Fitting a nanobody to a Lentzea sigma-70-like protein

How does a binder persuade a surface to give up its water? On this sigma-70-like protein from Lentzea, greasy helical side chains lie among charged ones, beside a strand whose backbone needs hydrogen-bond partners. Our nanobody must cover the grease without stranding the polar groups. All structures and binding changes here are computed, not measured.

The target: MSSSTLPGSWPLVVLTDEQHEVLRLRVVHGLSAEQAALVLGSTPAEVRLVQHQALEALRAVITGSWPLPP

The starting nanobody: EVQLVESGGGVVQPGGSLRLSCAASGFTFNIDMMYWYRQAAGIERELIASIDASGTITYVDSVKGRFTISRDNSENTMYLQMNSLRAEDTGLYYCAAIILLTSGPLALIYWGQGTLVTVSS

Predicted complex (target, then binder):
């Protein structure tokens, strides 16, 4: 299971299955939107939209996470 | 033990430069995304720069052209080169890391404790 960080907080982000998979293909595996679309049976435009939504969701959680200043 | 440790903060004159580091240790998986945030007194925490495992980098407008984010995967360390520093850059600078879990739609978020940057005028 996860270890504690120095700030002491361990926030967990819940993405949709589609958002998570698009991020994995695009960010972790470095596929182009075209390649990711082929894998997903989707279009490059849909891949780019879902990626945008996933990144927005992550940024919102990171920005809103419990602050840890001294 | 999993840790993010920021360093490189200090006191600098306006127009000066600092290089921040965020060293990640204890991680058994590759970190998928890394971020720099800052927080000045009385202000909410602000995202300033991001870099991901594919090499995509973003900056907020207030730091574009002055700050450069980079990542050294061989040392598992992220850097923020800060040039042309201004009084409004004063604050506590945090790094954050994200791991995308392969077994579900979850992402893990790690935060460091921050390193203080003071631009004295």
């Amino acid at each position: 299971m996860s270890s504690s960080t120095l700030p002491g907080s361990w926030p967990l982000v819940v993405l949709t299955d589609e958002q998570h998979e698009v991020l994995r293909l695009r960010v972790v595996h470095g596929l182009s939107a075209e390649q990711a679309a082929l894998v997903l049976g989707s279009t490059p435009a849909e891949v780019r939209l879902v990626q945008h939504q996933a990144l927005e969701a992550l940024r919102a959680v990171i920005t809103g996470s419990w602050p840890l200043p001294p | 033990e999993v840790q993010l440790v920021e360093s490189g903060g200090g006191v600098v004159q306006p127009g000066g430069s600092l290089r921040l580091s965020c060293a990640a240790s204890g991680f058994t998986f590759n970190i998928d995304m890394m971020y720099w945030y800052r927080q000045a007194a009385g202000i909410e925490r602000e995202l300033i720069a991001s870099i991901d495992a594919s090499g995509t980098i973003t900056y907020v407008d207030s730091v574009k052209g002055r700050f450069t984010i980079s990542r050294d995967n061989s040392e598992n360390t992220m850097y923020l080169q800060m040039n042309s520093l201004r009084a409004e850059d004063t604050g506590l600078y945090y790094c954050a890391a994200i791991i995308l879990l392969t077994s579900g739609p979850l992402a893990l978020i790690y935060w460091g404790q921050g390193t203080l940057v003071t631009v004295s005028s």

Numbering is sequential along each chain, and substitutions are always in the binder. Initially, its CDR3 loop runs along target residues L12 to L15, while CDR1, CDR2 and the framework meet the helices around target V27 and I62.

Do M to A at position 33, D to S at position 52 and T to S at position 102 favour binding? They are predicted to disfavour it, so we keep the starting design. Binder M33 rests against target V27 and L58, and binder D52 against V27. Shortening both may leave gaps, though the variant cannot be reliably placed.

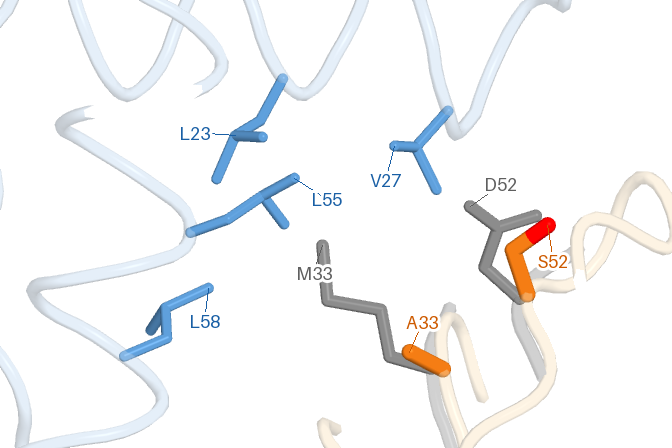
M to A at position 33 and D to S at position 52, overlaid on the earlier pose, with old side chains gray, new ones orange and target L23, V27, L55 and L58 blue. These views use one predicted model apiece and draw its polar contacts as dashes; a bond that most other predictions lack is treated as absent in the text.

Can we order S to L at position 54, L to I at position 108 and I to W at position 109 without losing binding? No, predicted binding drops. Binder I109 nestles among target P11, V13, V61 and I62, where tryptophan may not fit, but any of the three could be responsible.

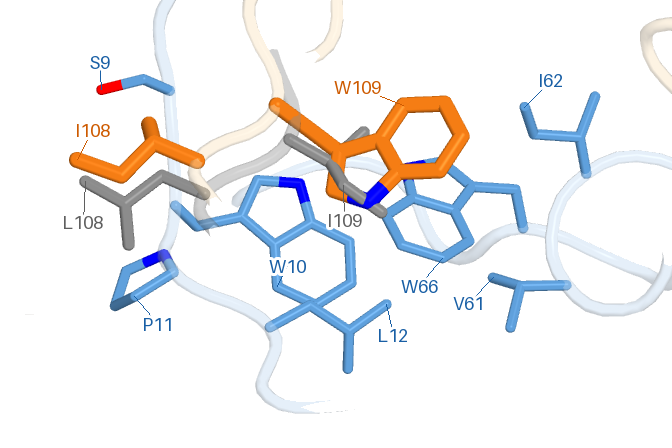
I to W at position 109 and L to I at position 108, near target P11, L12 and I62.

Is I to T at position 99 tighter, looser or the same? Tighter, by prediction, and it becomes the running best. Neither side chain holds a lasting target contact, and binder D32 eases off target V28, so the contacts leave this gain unexplained.

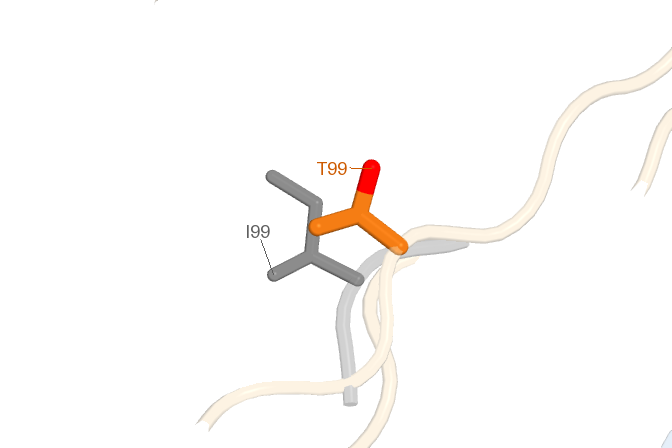
I to T at position 99, with no target residue nearby.

If we introduce Y to K at position 35, P to G at position 105 and L to H at position 106, should binding improve? No, expect a steep decline. The original residues meet target I62, H20 and the strand. Added polarity and a floppier loop are plausible causes that we cannot separate.

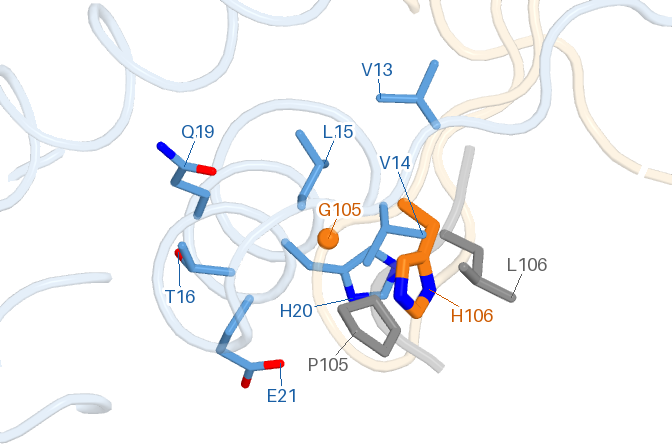
L to H at position 106 and P to G at position 105, overlaid on the earlier pose near target V14, L15 and H20.

Do Y to I at position 35, S to W at position 54 and I to W at position 98 help or hinder? They hinder predicted binding. Binder Y35 and I98 share target I62, while binder S54 touches target V27. The tryptophans may crowd these helices, but no dependable structure confirms it.

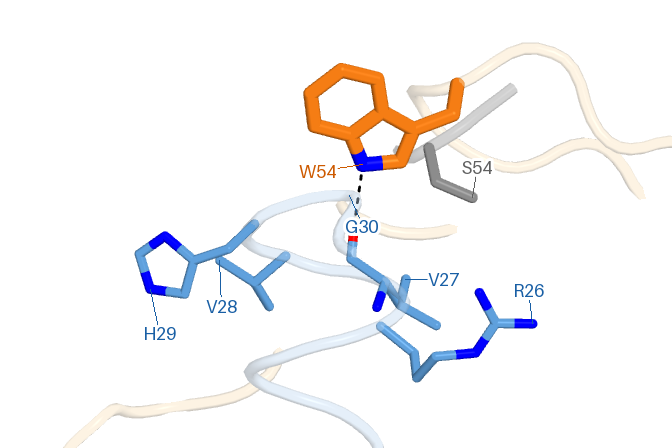
S to W at position 54, near target R26, V27 and V28.

Is A to Q at position 53 safe to order? No, binding is expected to fall. Alanine only grazes target V27, and the longer, polar glutamine may find neither room nor a partner there.

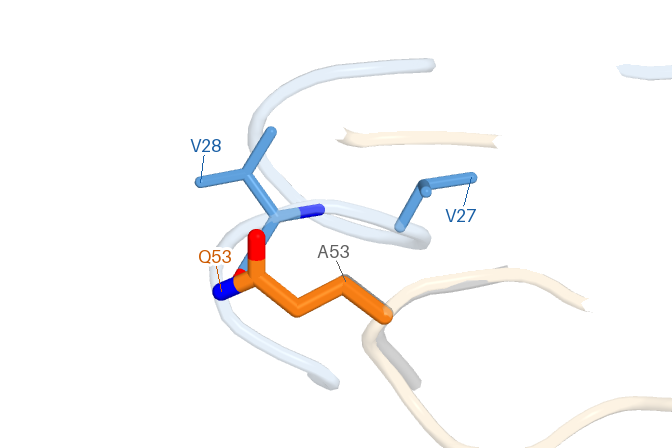
A to Q at position 53, near target V27 and V28.

What is your verdict on D to E at position 32? Far looser, in the prediction. Aspartate just brushes target V27 and V28. The charge is unchanged, which points to length or loop shape, but such light contacts hardly explain so large a loss.

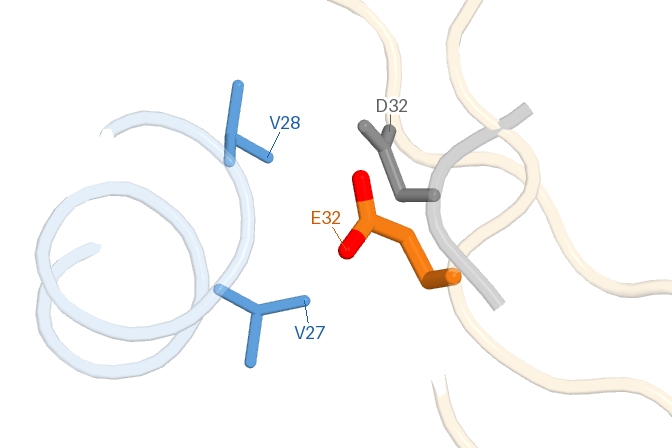
D to E at position 32, near target V27 and V28.

Should D to S at position 52, now alone, improve the binder? No, expect a decline. Aspartate leans on target V27, and serine probably covers less of it. Simply removing the charge does not seem to help.

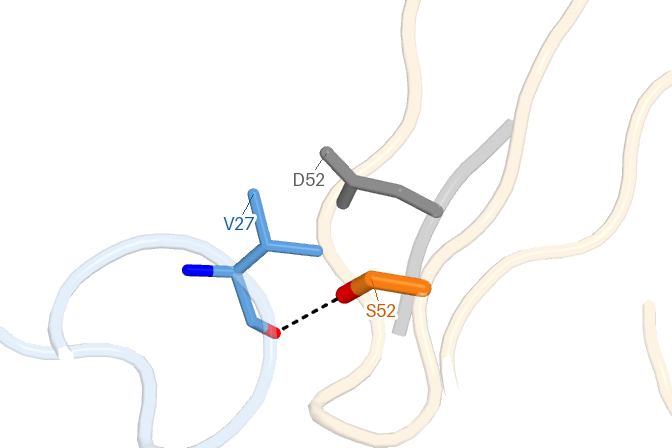
D to S at position 52, beside target V27.

Does L to T at position 101 favour binding? It disfavours it, as modelled. Leucine hydrogen-bonds to target H20 through its backbone. Threonine has the same backbone atoms, but branches closer to them and may bend the loop differently.

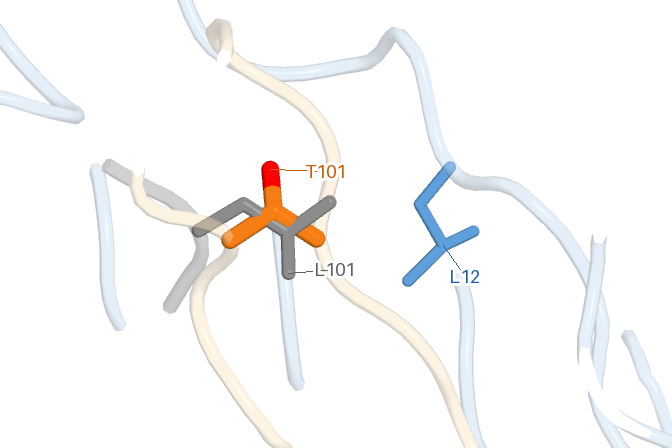
L to T at position 101, near target L12.

Can we safely order M to I at position 33, G to T at position 104 and I to V at position 109? Yes, predicted binding improves, and all three join the running best. Binder I33 touches the helices more lightly than methionine, while T104 keeps the backbone bond to target H20. Binder V109 stays against target I62 and bonds to the backbone of target P11, where isoleucine pairs with W10. Binder T102 also reaches target R24. No single substitution can claim the credit.

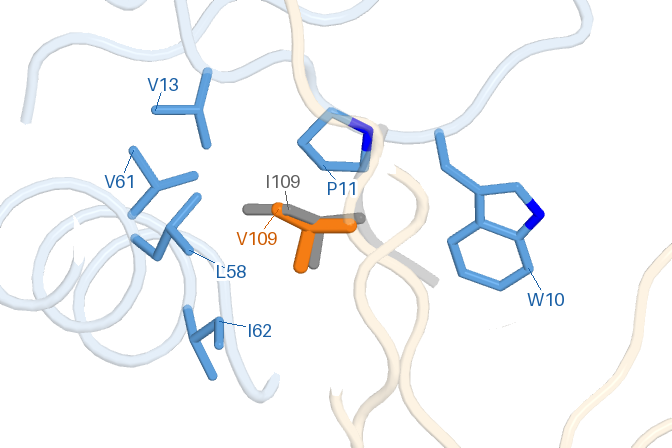
I to V at position 109, near target W10, P11 and I62.

Tighter, looser or the same for D to W at position 52? Predicted tighter, and we carry it forward. Tryptophan covers target R26 as well as V27, and binder S54 now hydrogen-bonds to the backbone of that valine. A broad ring suits both valine and arginine's hydrocarbon stem, which probably outweighs some packing lost elsewhere.

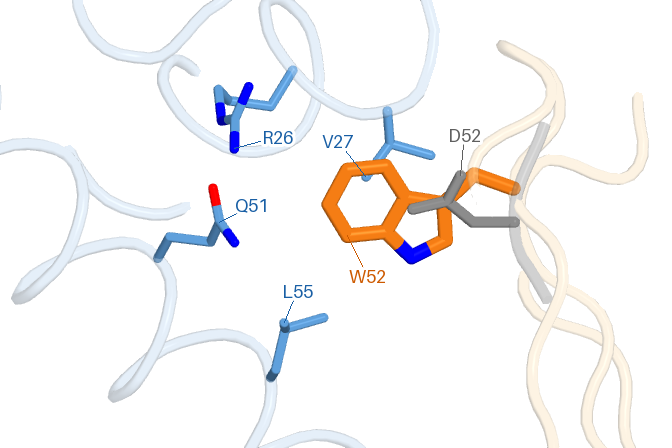
D to W at position 52, near target R26, V27, Q51 and L55.

Would I to P at position 33 bring an improvement? No, expect a large decline. Isoleucine now sits against target V27. Proline reaches less far, lacks a backbone NH and may distort CDR1.

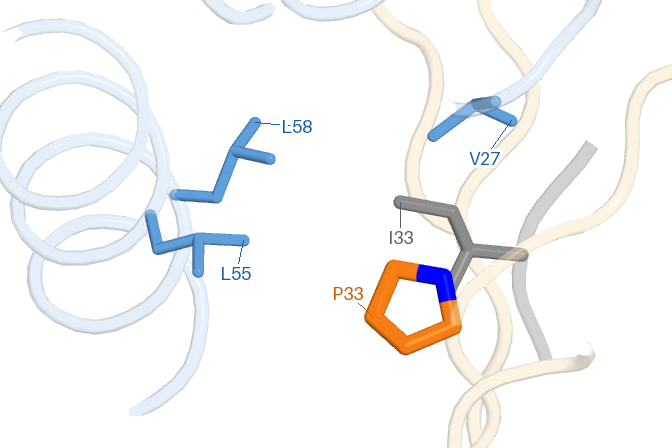
I to P at position 33, near target V27, L55 and L58.

Do Y to F at position 35, L to F at position 106 and Y to G at position 110 favour or disfavour binding? Neither, by prediction, so the running best stands. Binder F35 keeps target I62 and adds R59, and binder F106 spans target L12 and V14. Lost contacts with target R24 may offset these gains.

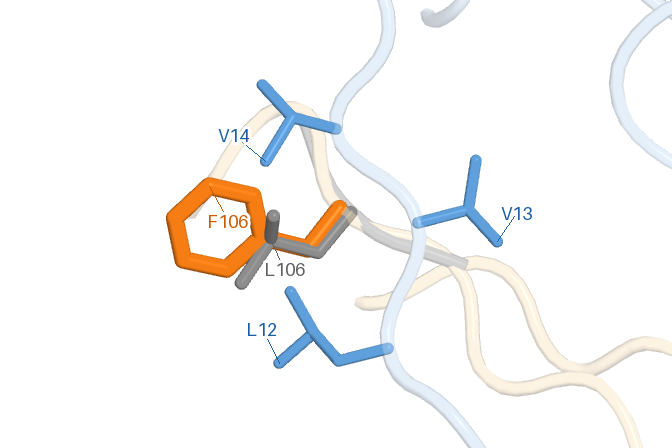
L to F at position 106, beside target L12, V13 and V14.

Can we order T to L at position 104 without worry? Yes, binding is expected to hold steady, though we keep threonine. The bond to target H20 survives, presumably because it comes from the binder's backbone.

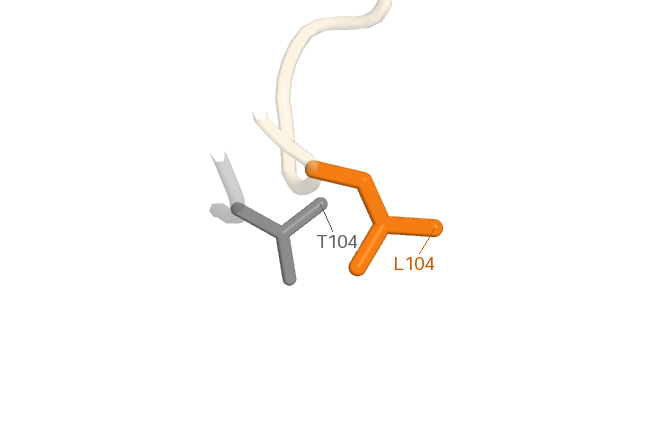
T to L at position 104, with no target residue close enough to draw.

How would you call P to N at position 105? About the same in predicted binding, so proline stays. Asparagine preserves the backbone pairing with target L15 and adds a hydrogen bond there, but binder T102 loses target R24. A new bond may merely repay the cost of shedding water.

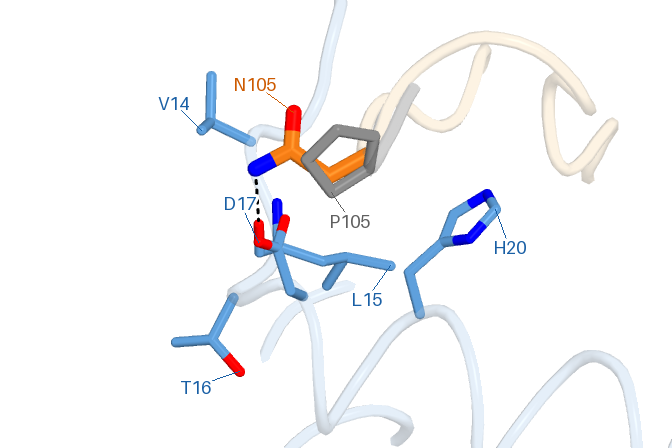
P to N at position 105, near target L15 and H20.

If we introduce L to V at position 106, should we expect a gain? Yes, improvement is expected, and this variant becomes the running best. Packing shifts from target V14 to L12, and binder W111 regains target W10. Valine's liking for extended backbones may steady the strand pairing.

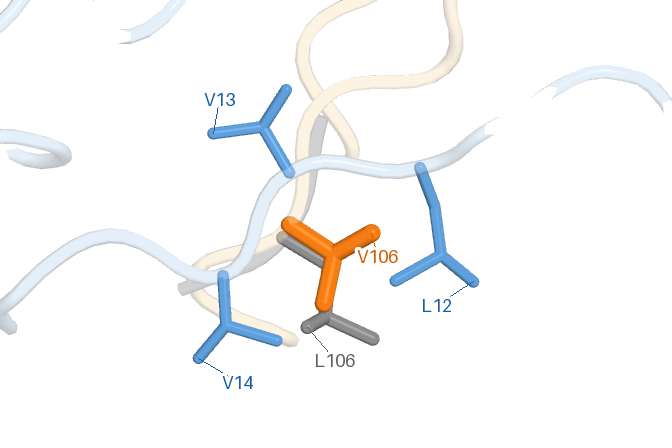
L to V at position 106, beside target L12, V13 and V14.

Does Y to R at position 35 work for or against binding? Strongly against, in the prediction. Tyrosine's ring lies on target I62. Arginine would bring a charge onto that greasy patch, near the like charge of target R59, which may explain the loss.

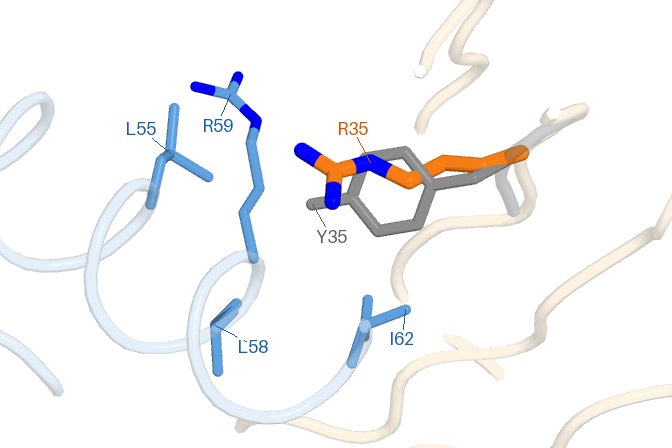
Y to R at position 35, overlaid on the earlier pose near target L58, R59 and I62.

Could we order T to S at position 104 and keep our binding? Yes, predicted binding holds, and the running best is unchanged. The backbone still bonds to target H20, so threonine's methyl group seems dispensable.

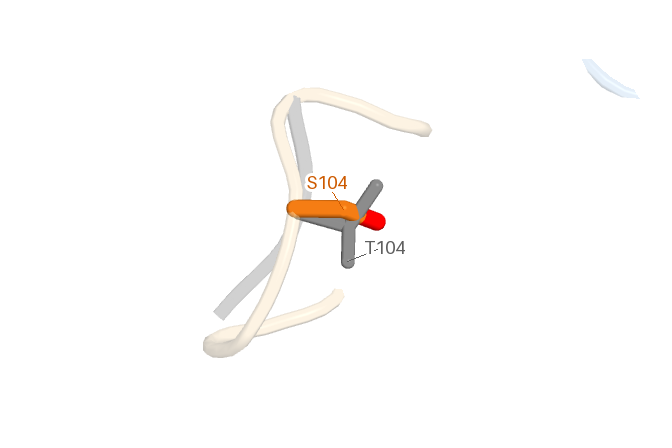
T to S at position 104, with no target residue close enough to draw.

What is the verdict on W to I at position 52, A to F at position 96 and T to Q at position 104? Much looser, as computed. Binder I52 retains target V27 but loses R26, and binder S54 loses its hydrogen bonds to V27. Binder F96 meets target I62 and W66 just as alanine does, and binder Q104 keeps its backbone bond. Losing the tryptophan and crowding position 96 are both plausible causes.

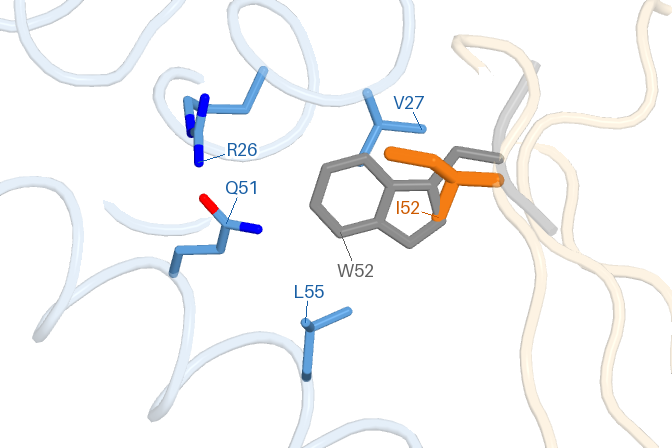
W to I at position 52, near target R26 and V27.

The best design overall carries I33, W52, T99, T104, V106 and V109, and is predicted to bind far better than the start: EVQLVESGGGVVQPGGSLRLSCAASGFTFNIDIMYWYRQAAGIERELIASIWASGTITYVDSVKGRFTISRDNSENTMYLQMNSLRAEDTGLYYCAAITLLTSTPVALVYWGQGTLVTVSS

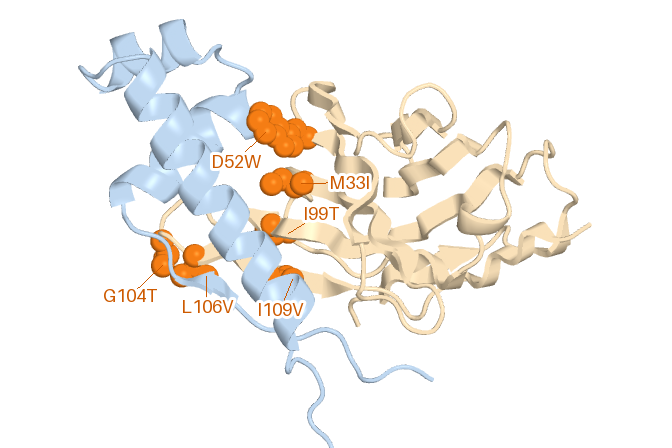
The final complex, target pale blue and binder pale orange, with changed side chains as orange spheres.

So what does this target want? On the helices, the predictions favour a broad aromatic at binder position 52 over target R26 and V27, with binder S54 bonding to their backbone, and an uncharged ring at position 35 against target I62. Framework aromatics Y37 and W111 extend the cover to target W66. Along the strand, they favour backbone pairing from binder positions 105, 107 and 109, with compact valine at 106 and, less certainly, 109. Position 104 tolerates varied side chains.

The predictions argue against positive charge at binder position 35, proline at 33, serine at 52, threonine at 101, and longer side chains at 32 or 53, where even a lightly touching residue can be costly to replace.